# Nanobody substitutions against an Alteromonas AlpA family phage regulatory protein

Target sequence: MTHIPHLKILRKSEVAETLGISLSGVREKTVHGLLPPFISLGPKKIGYLSHEIQAVISALSVGQGDEEIRKLISELVGKRKQYSEAITQSLFRPVGAEL

Starting nanobody sequence: QVQLQESGGGLVQPGGSLTLSCAASGYTDGILVTGWFRQAPGKENEGVAAISIITGKTTYADSVKGRFTISRDNAKDTVYLRMNSLKPEDTAIYYCASISYRASIGKLTRYWGQGTQVTVSS

In silico complex, binder last:
Amino acid sequence: MTHIPHLKILRKSEVAETLGISLSGVREKTVHGLLPPFISLGPKKIGYLSHEIQAVISALSVGQGDEEIRKLISELVGKRKQYSEAITQSLFRPVGAEL
Amino acid sequence: QVQLQESGGGLVQPGGSLTLSCAASGYTDGILVTGWFRQAPGKENEGVAAISIITGKTTYADSVKGRFTISRDNAKDTVYLRMNSLKPEDTAIYYCASISYRASIGKLTRYWGQGTQVTVSS
């Protein structure tokens, strides 16, 4: 059974505030694979998945280094396929079915 | 709130092609997946195609695989359904739908438009 995480989208500024770093810091960490890849929300709009950001914060809080964080991010990205498929199937459920 | 507006429906001969458009407006930042379903008279809704904003992956019903293509214009909030090799059984009202995250209530919500008629007949 595929669990869909509690999906919440954070804007770049919210990620910066949560991590206590600058907007350029969020960009740099993302480029170097130390934050999860953002998703495109539209023209010049990006977002981050909150549960993925929280996983990185948890890893940092226990002292995990860059390589452990990159491995964590690889696992988080791999899980996107599973719950994205579940969300897609919810789109096709009969009218009135709960999501 | 998200508003979805379909366009591009019409009358076409068997074997013909049509492209449907779904323009999203309002609070589109939370859209996670957009897709199409259809309803023919006397039948239940049938999911047709979807595209995930999270992964970019496309999904199709078996009845349309190889004939229909869903795509997203990243520069616009617009999703397209290109329908080739149309058959009379494709006749239906086609609805665009999305699953979006609503931050105000912290949950996923389904939205859909008013529909566009596609009629395949000689």

The site combined a target helix bearing R80, I87, T88 and L91 with an N-terminal stretch including L7, K8 and R11. Binder V33 and I99 lay against the helix, L32 and Y101 met the N-terminal stretch, and D29 formed salt bridges with target R11 and K45. Numbering is sequential along each chain, without an antibody numbering scheme.

All structures and outcomes here came from computation, and none was measured in an experiment. Each trial was compared with the parent, the best design up to that point. Substitutions always refer to the binder.

## The helix face and the K8 region

In trial 1, G35L/K57I was predicted to bind far worse. G35 in CDR1 had grazed target L91, while K57 in CDR2 had sat near the like charge of target K81. Removing that repulsion might have helped, but the variant could not be placed reliably on the target. Leucine may have needed more room than glycine left.

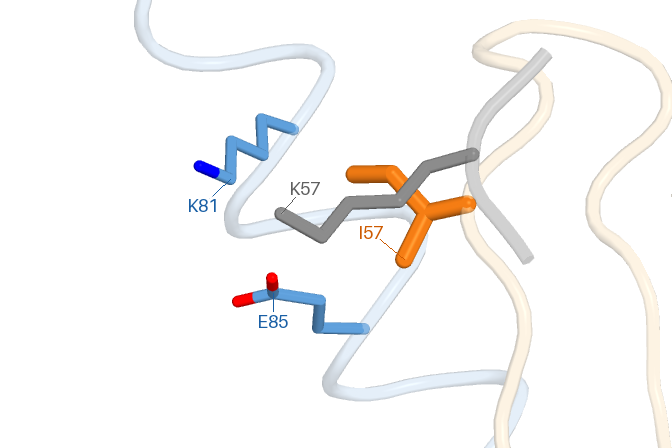
K57I beside target K81 and E85, with the old side chain gray, the new one orange and target residues blue. Throughout, dashed lines are the polar contacts of just the one model drawn; the text follows the consensus of the predictions, so the two can differ.

Trial 2, G35Y/G106S, also made the modelled interaction much weaker. G106 in CDR3 had only brushed target H6, and the variant had no dependable pose. Two failures with large side chains at position 35 suggested limited space near target L91, although neither isolated that position.

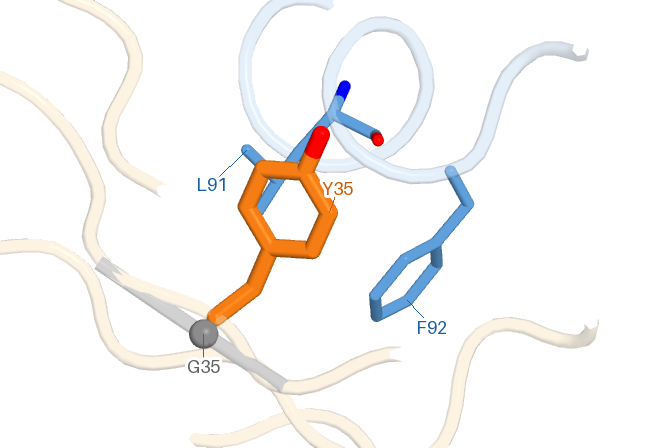
G35Y near target L91 and F92, with the variant laid onto the parent's pose.

A103R/T109V, in trial 3, left predicted binding essentially unchanged, and the parent was kept. In CDR3, A103 had made no consistent contact. Arginine gained a hydrogen bond to the backbone of target I9 and a salt bridge with E14, but also approached the positive R11, which may have offset those gains. Position 109 touched target L99 only lightly with either side chain.

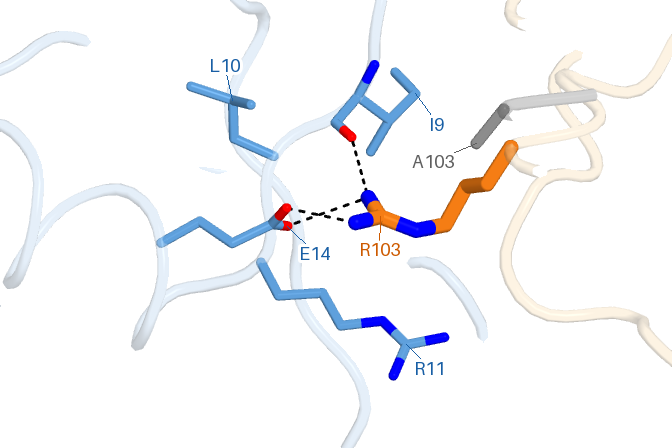
A103R with target I9, L10, R11 and E14.

In trial 4, A97L/A103E was predicted to be advantageous and became the parent. Binder position 97, in CDR3, contacted target L91 both before and after. E103 lay along target K8 and formed a salt bridge with it, a plausible source of the gain given the positive charges in this stretch. Elsewhere, binder L108 gained contact with target I87, while binder R110 lost backbone hydrogen bonds to target L91 and R93.

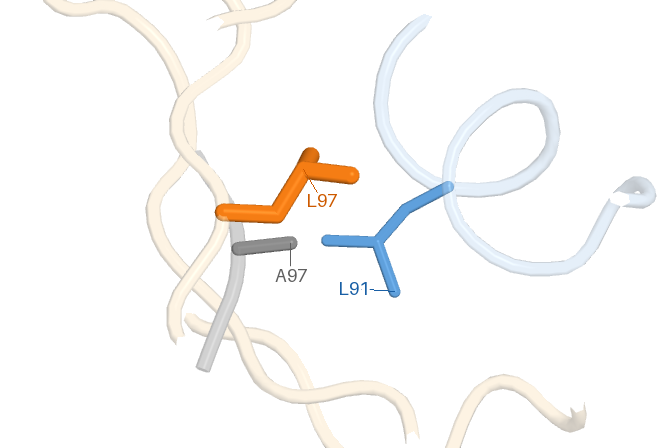
A97L beside target L91.

## The R80 edge and the N-terminal loop

Trial 5 introduced I31V/T55K, which was predicted to be severely damaging. I31 in CDR1 had lacked a regular contact, whereas T55 in CDR2 had rested against target R80. No reliable complex emerged. A lysine near target R80 and K81 could have been repelled, though the smaller valine might also have disturbed CDR1.

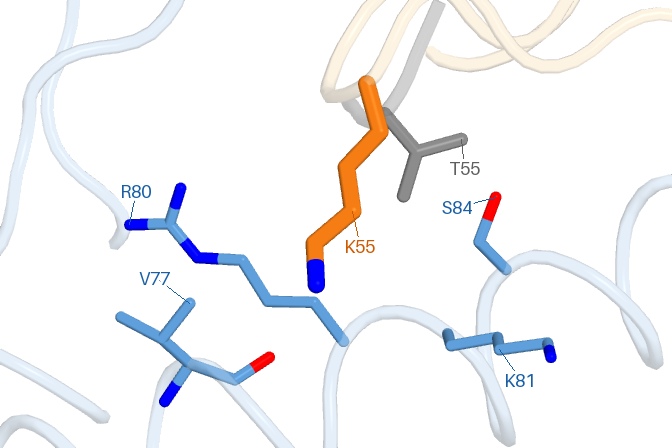
T55K near target V77, R80, K81 and S84, with the variant laid onto the parent's pose.

With I99L/Y101F in trial 6, the modelled interaction became far weaker. In CDR3, I99 had contacted target I87 and L91, while Y101 had covered target H6, L7 and K8 and hydrogen-bonded to H6. Phenylalanine lacks the hydroxyl that could supply such a bond, but the variant's pose was too uncertain to confirm that explanation.

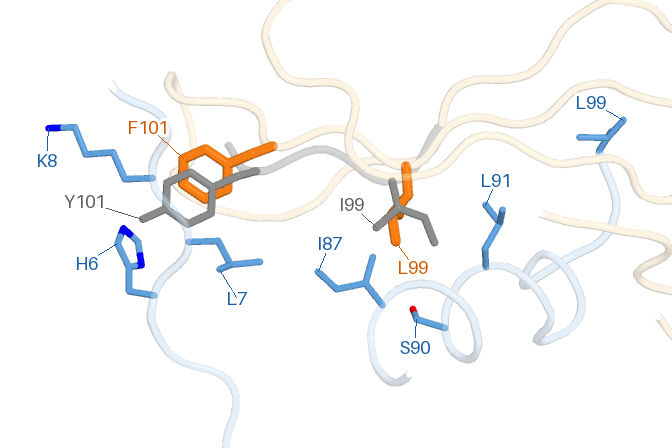
I99L and Y101F with target H6, L7, K8, I87, S90 and L91.

Trial 7, I99L/L108E, was predicted to bind better and was carried forward. Binder L99 kept contact with target I87 but not L91. Position 108 in CDR3 exchanged its hydrophobic contact with I87 for the N-terminal loop, where glutamate lay against target H6 and hydrogen-bonded to both H6 and the L7 backbone. Binder T55 also gained a hydrogen bond to target S84, while binder Y101 lost its bond to H6. Leucine at 99 was thus acceptable in this setting, which shifted suspicion for trial 6 toward Y101F or that particular pairing.

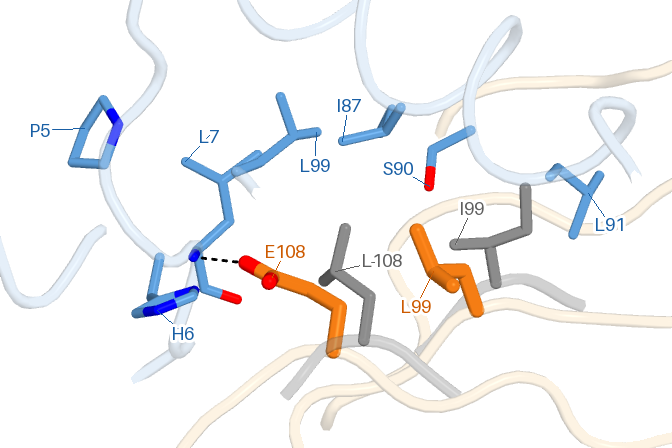
I99L and L108E with target P5, H6, L7, I87, S90 and L91.

## The hydrophobic surface around L7, I9 and I87

In trial 8, L32Y/I54Y was predicted to bind much worse. L32 in CDR1 had fitted against target L7 and I9, and I54 in CDR2 against target I39 and R80. The model could not settle on a pose, possibly because these spaces suited aliphatic side chains better than bulky rings.

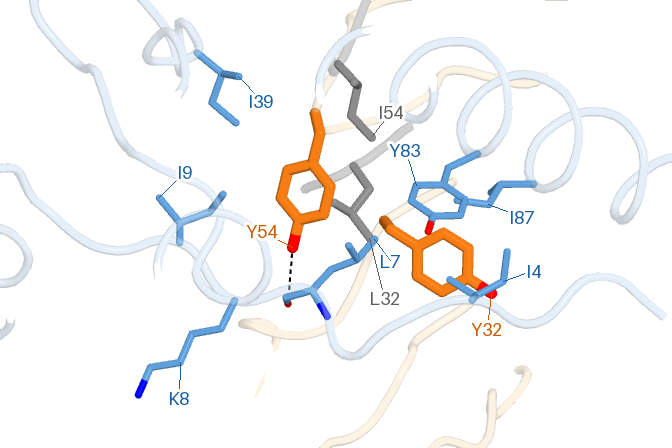
L32Y and I54Y with target L7, I9, I39, Y83 and I87.

G30P/V33M, in trial 9, was likewise predicted to be highly damaging. In CDR1, G30 had skimmed target I9 and V33 had sat against target I87 and L91. No trustworthy pose remained. Proline may have restricted the loop's backbone, or methionine may have overfilled the valine's space.

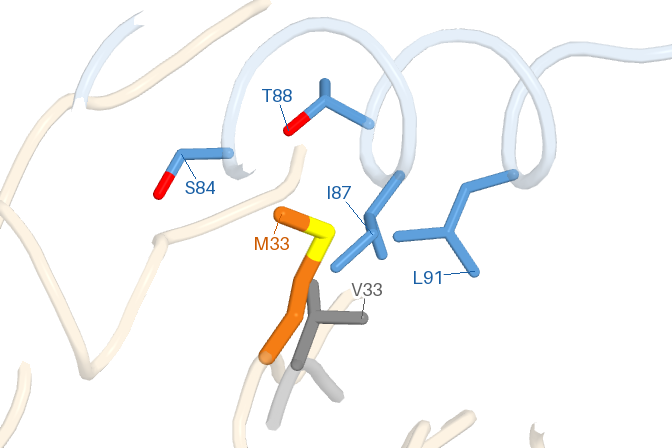
V33M with target S84, I87, T88 and L91.

The L32N/T34I pair of trial 10 greatly weakened the modelled interaction. Where binder L32 had made firm contact with target L7 and I9, asparagine only grazed L7 and I87. Its neighbor in CDR1, position 34, lost a faint contact with target L91. Together with trial 8, this suggested that the L7 and I9 patch favored a nonpolar side chain of about leucine's size.

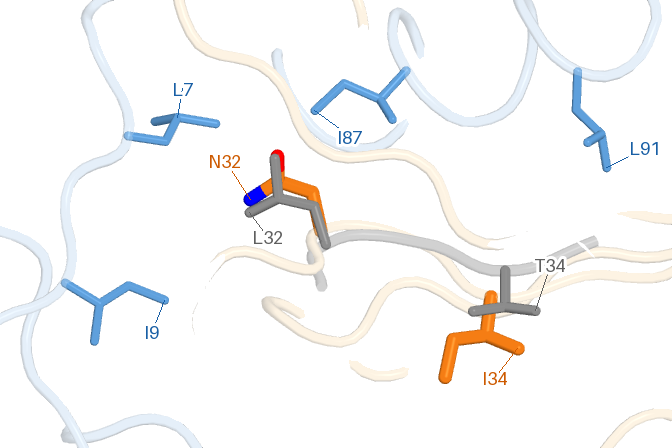
L32N and T34I with target L7, I9, I87 and L91.

## The surroundings of L91 and H6

Trial 11 restored two starting residues with L97A/E108L and was predicted to bind worse. Alanine retained only marginal contact with target L91, although framework F37 of the binder now reached that residue. L108 made no persistent contact, giving up the hydrogen bonds to target H6 and L7, which a hydrocarbon side chain cannot form.

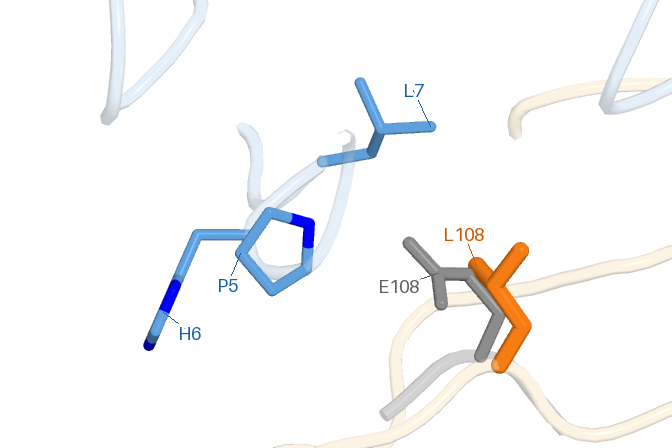
E108L beside target P5, H6 and L7.

In trial 12, K107R/E108L made the modelled interaction far weaker. K107 in CDR3 had been in slight contact with target H6, and the variant had no reliable placement. Removal of the E108 hydrogen bonds again accompanied a decline, but the contacts did not explain why this one was larger.

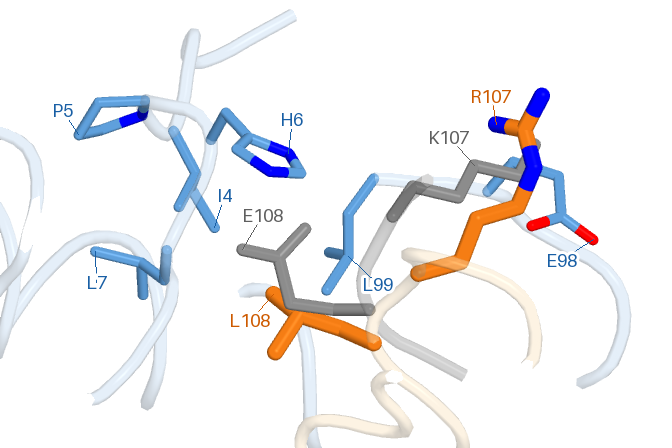
K107R and E108L with target P5, H6, L7, E98 and L99.

For trial 13, G30A/T59F, the prediction was much worse binding. Binder G30 had lain lightly against target I9, and T59 in CDR2 had contacted target T88. The pose became uncertain. Phenylalanine may have crowded the helix, or, in keeping with trial 9, CDR1 may have needed glycine's backbone freedom.

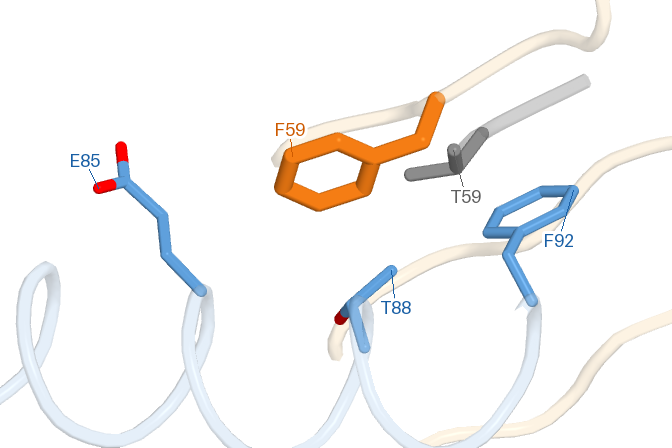
T59F with target E85, T88 and F92.

Y27K/L97A, in trial 14, strengthened the modelled interaction and became the parent. Y27 in CDR1 had just reached target I9, and lysine made no lasting contact. A97 receded from target L91, and binder F37 again took up contact there. Binder R110 gained a salt bridge with target E98, and binder W112 met target V95. The benefit therefore appeared indirect. Since alanine at 97 was acceptable here, A103E became the likelier cause of the gain in trial 4, and E108L of the loss in trial 11.

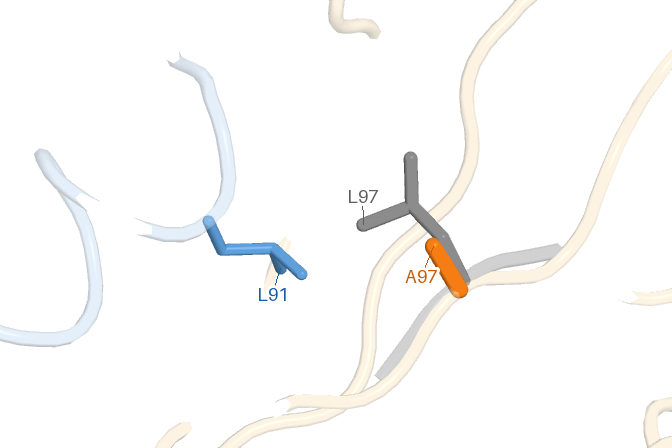
L97A beside target L91.

## CDR3 contacts and the patch between I39 and I87

Trial 15, L99F/E103D, was predicted to be strongly damaging. In this parent, binder L99 had contacted target I87, S90 and L91, and binder E103 had paired with target K8. No dependable structure of the complex resulted. The ring may have been too large for the helix face, or aspartate too short to reach the lysine.

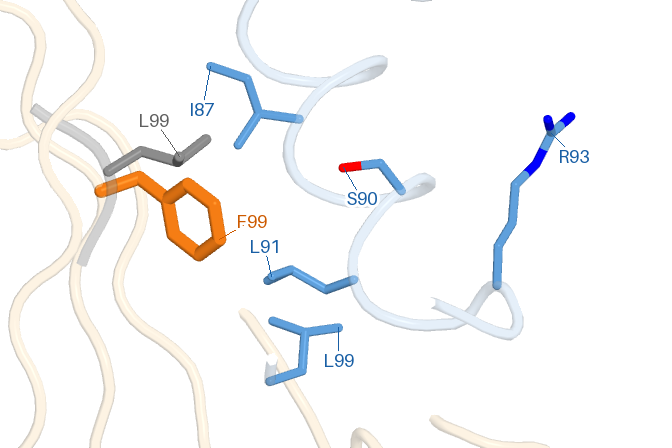
L99F with target I87, S90, L91, R93 and L99.

In trial 16, Y101F/E108R was predicted to bind worse. Binder F101 kept contact with target H6 and K8 but lost L7. R108 traded glutamate's bonds to target H6 and L7 for contact with I4 and a hydrogen bond to the P5 backbone. The salt bridge between binder R110 and target E98 also disappeared. The pattern fitted preferences for tyrosine at 101 and glutamate at 108, without separating them.

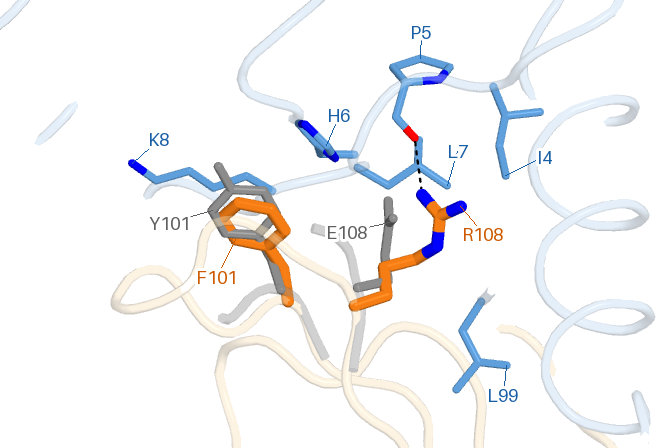
Y101F and E108R with target I4, P5, H6, L7 and K8.

With V33A/I54F in trial 17, the modelled interaction weakened sharply. Binder A33 kept target I87 but lost L91. Binder F54 retained target I39 and I87, left R80, and reached L7, L49, Y83 and S84. Meanwhile, binder T55 and T59 lost their close contacts with target S84 and T88, respectively. The ring's wider reach may have displaced CDR2, and the smaller alanine may have left a gap over L91.

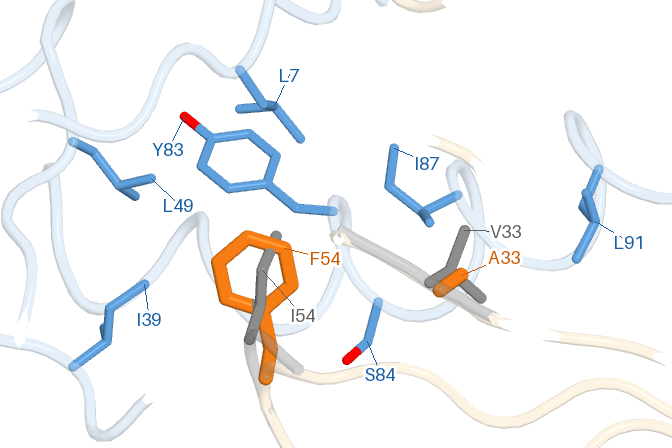
V33A and I54F with target L7, I39, L49, Y83, S84, I87 and L91.

## What the target wants from a binder

The best design was that of trial 14, which carried Y27K/I99L/A103E/L108E, with position 97 returned to alanine. It had a confidently modelled interface and was predicted to bind far better than the starting nanobody.

Final nanobody sequence: QVQLQESGGGLVQPGGSLTLSCAASGKTDGILVTGWFRQAPGKENEGVAAISIITGKTTYADSVKGRFTISRDNAKDTVYLRMNSLKPEDTAIYYCASLSYRESIGKETRYWGQGTQVTVSS

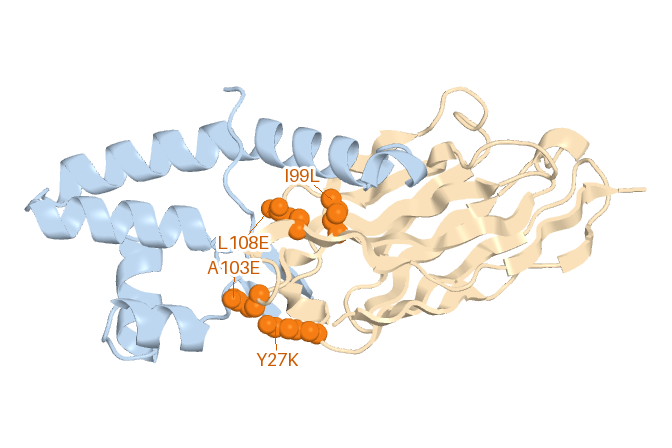
The final complex, with the target pale blue, the binder pale orange and side chains that differ from the start shown as orange spheres.

The predictions favored medium-sized aliphatic side chains on the hydrophobic surface: binder L32 against target L7 and I9, V33 and L99 against I87 and L91, and I54 against I39 and I87. Binder F37 and W112 extended this cover to target F92 and V95, and binder Y101 spanned target H6 to K8.

Around that core, they favored acidic residues facing the target's N-terminal stretch, with binder D29 at R11, E103 at K8, and E108 bonding to H6 and the L7 backbone. Small hydroxyl side chains, binder S52 and T55, suited target S84, and binder R110 complemented target E98.

Because substitutions came in pairs, individual preferences remained inferences. On that basis, the predictions argued against aromatic rings at binder positions 32, 54, 59 and 99, resizing V33, replacing G30 or G35, placing lysine beside target R80, and giving up the glutamate at 108.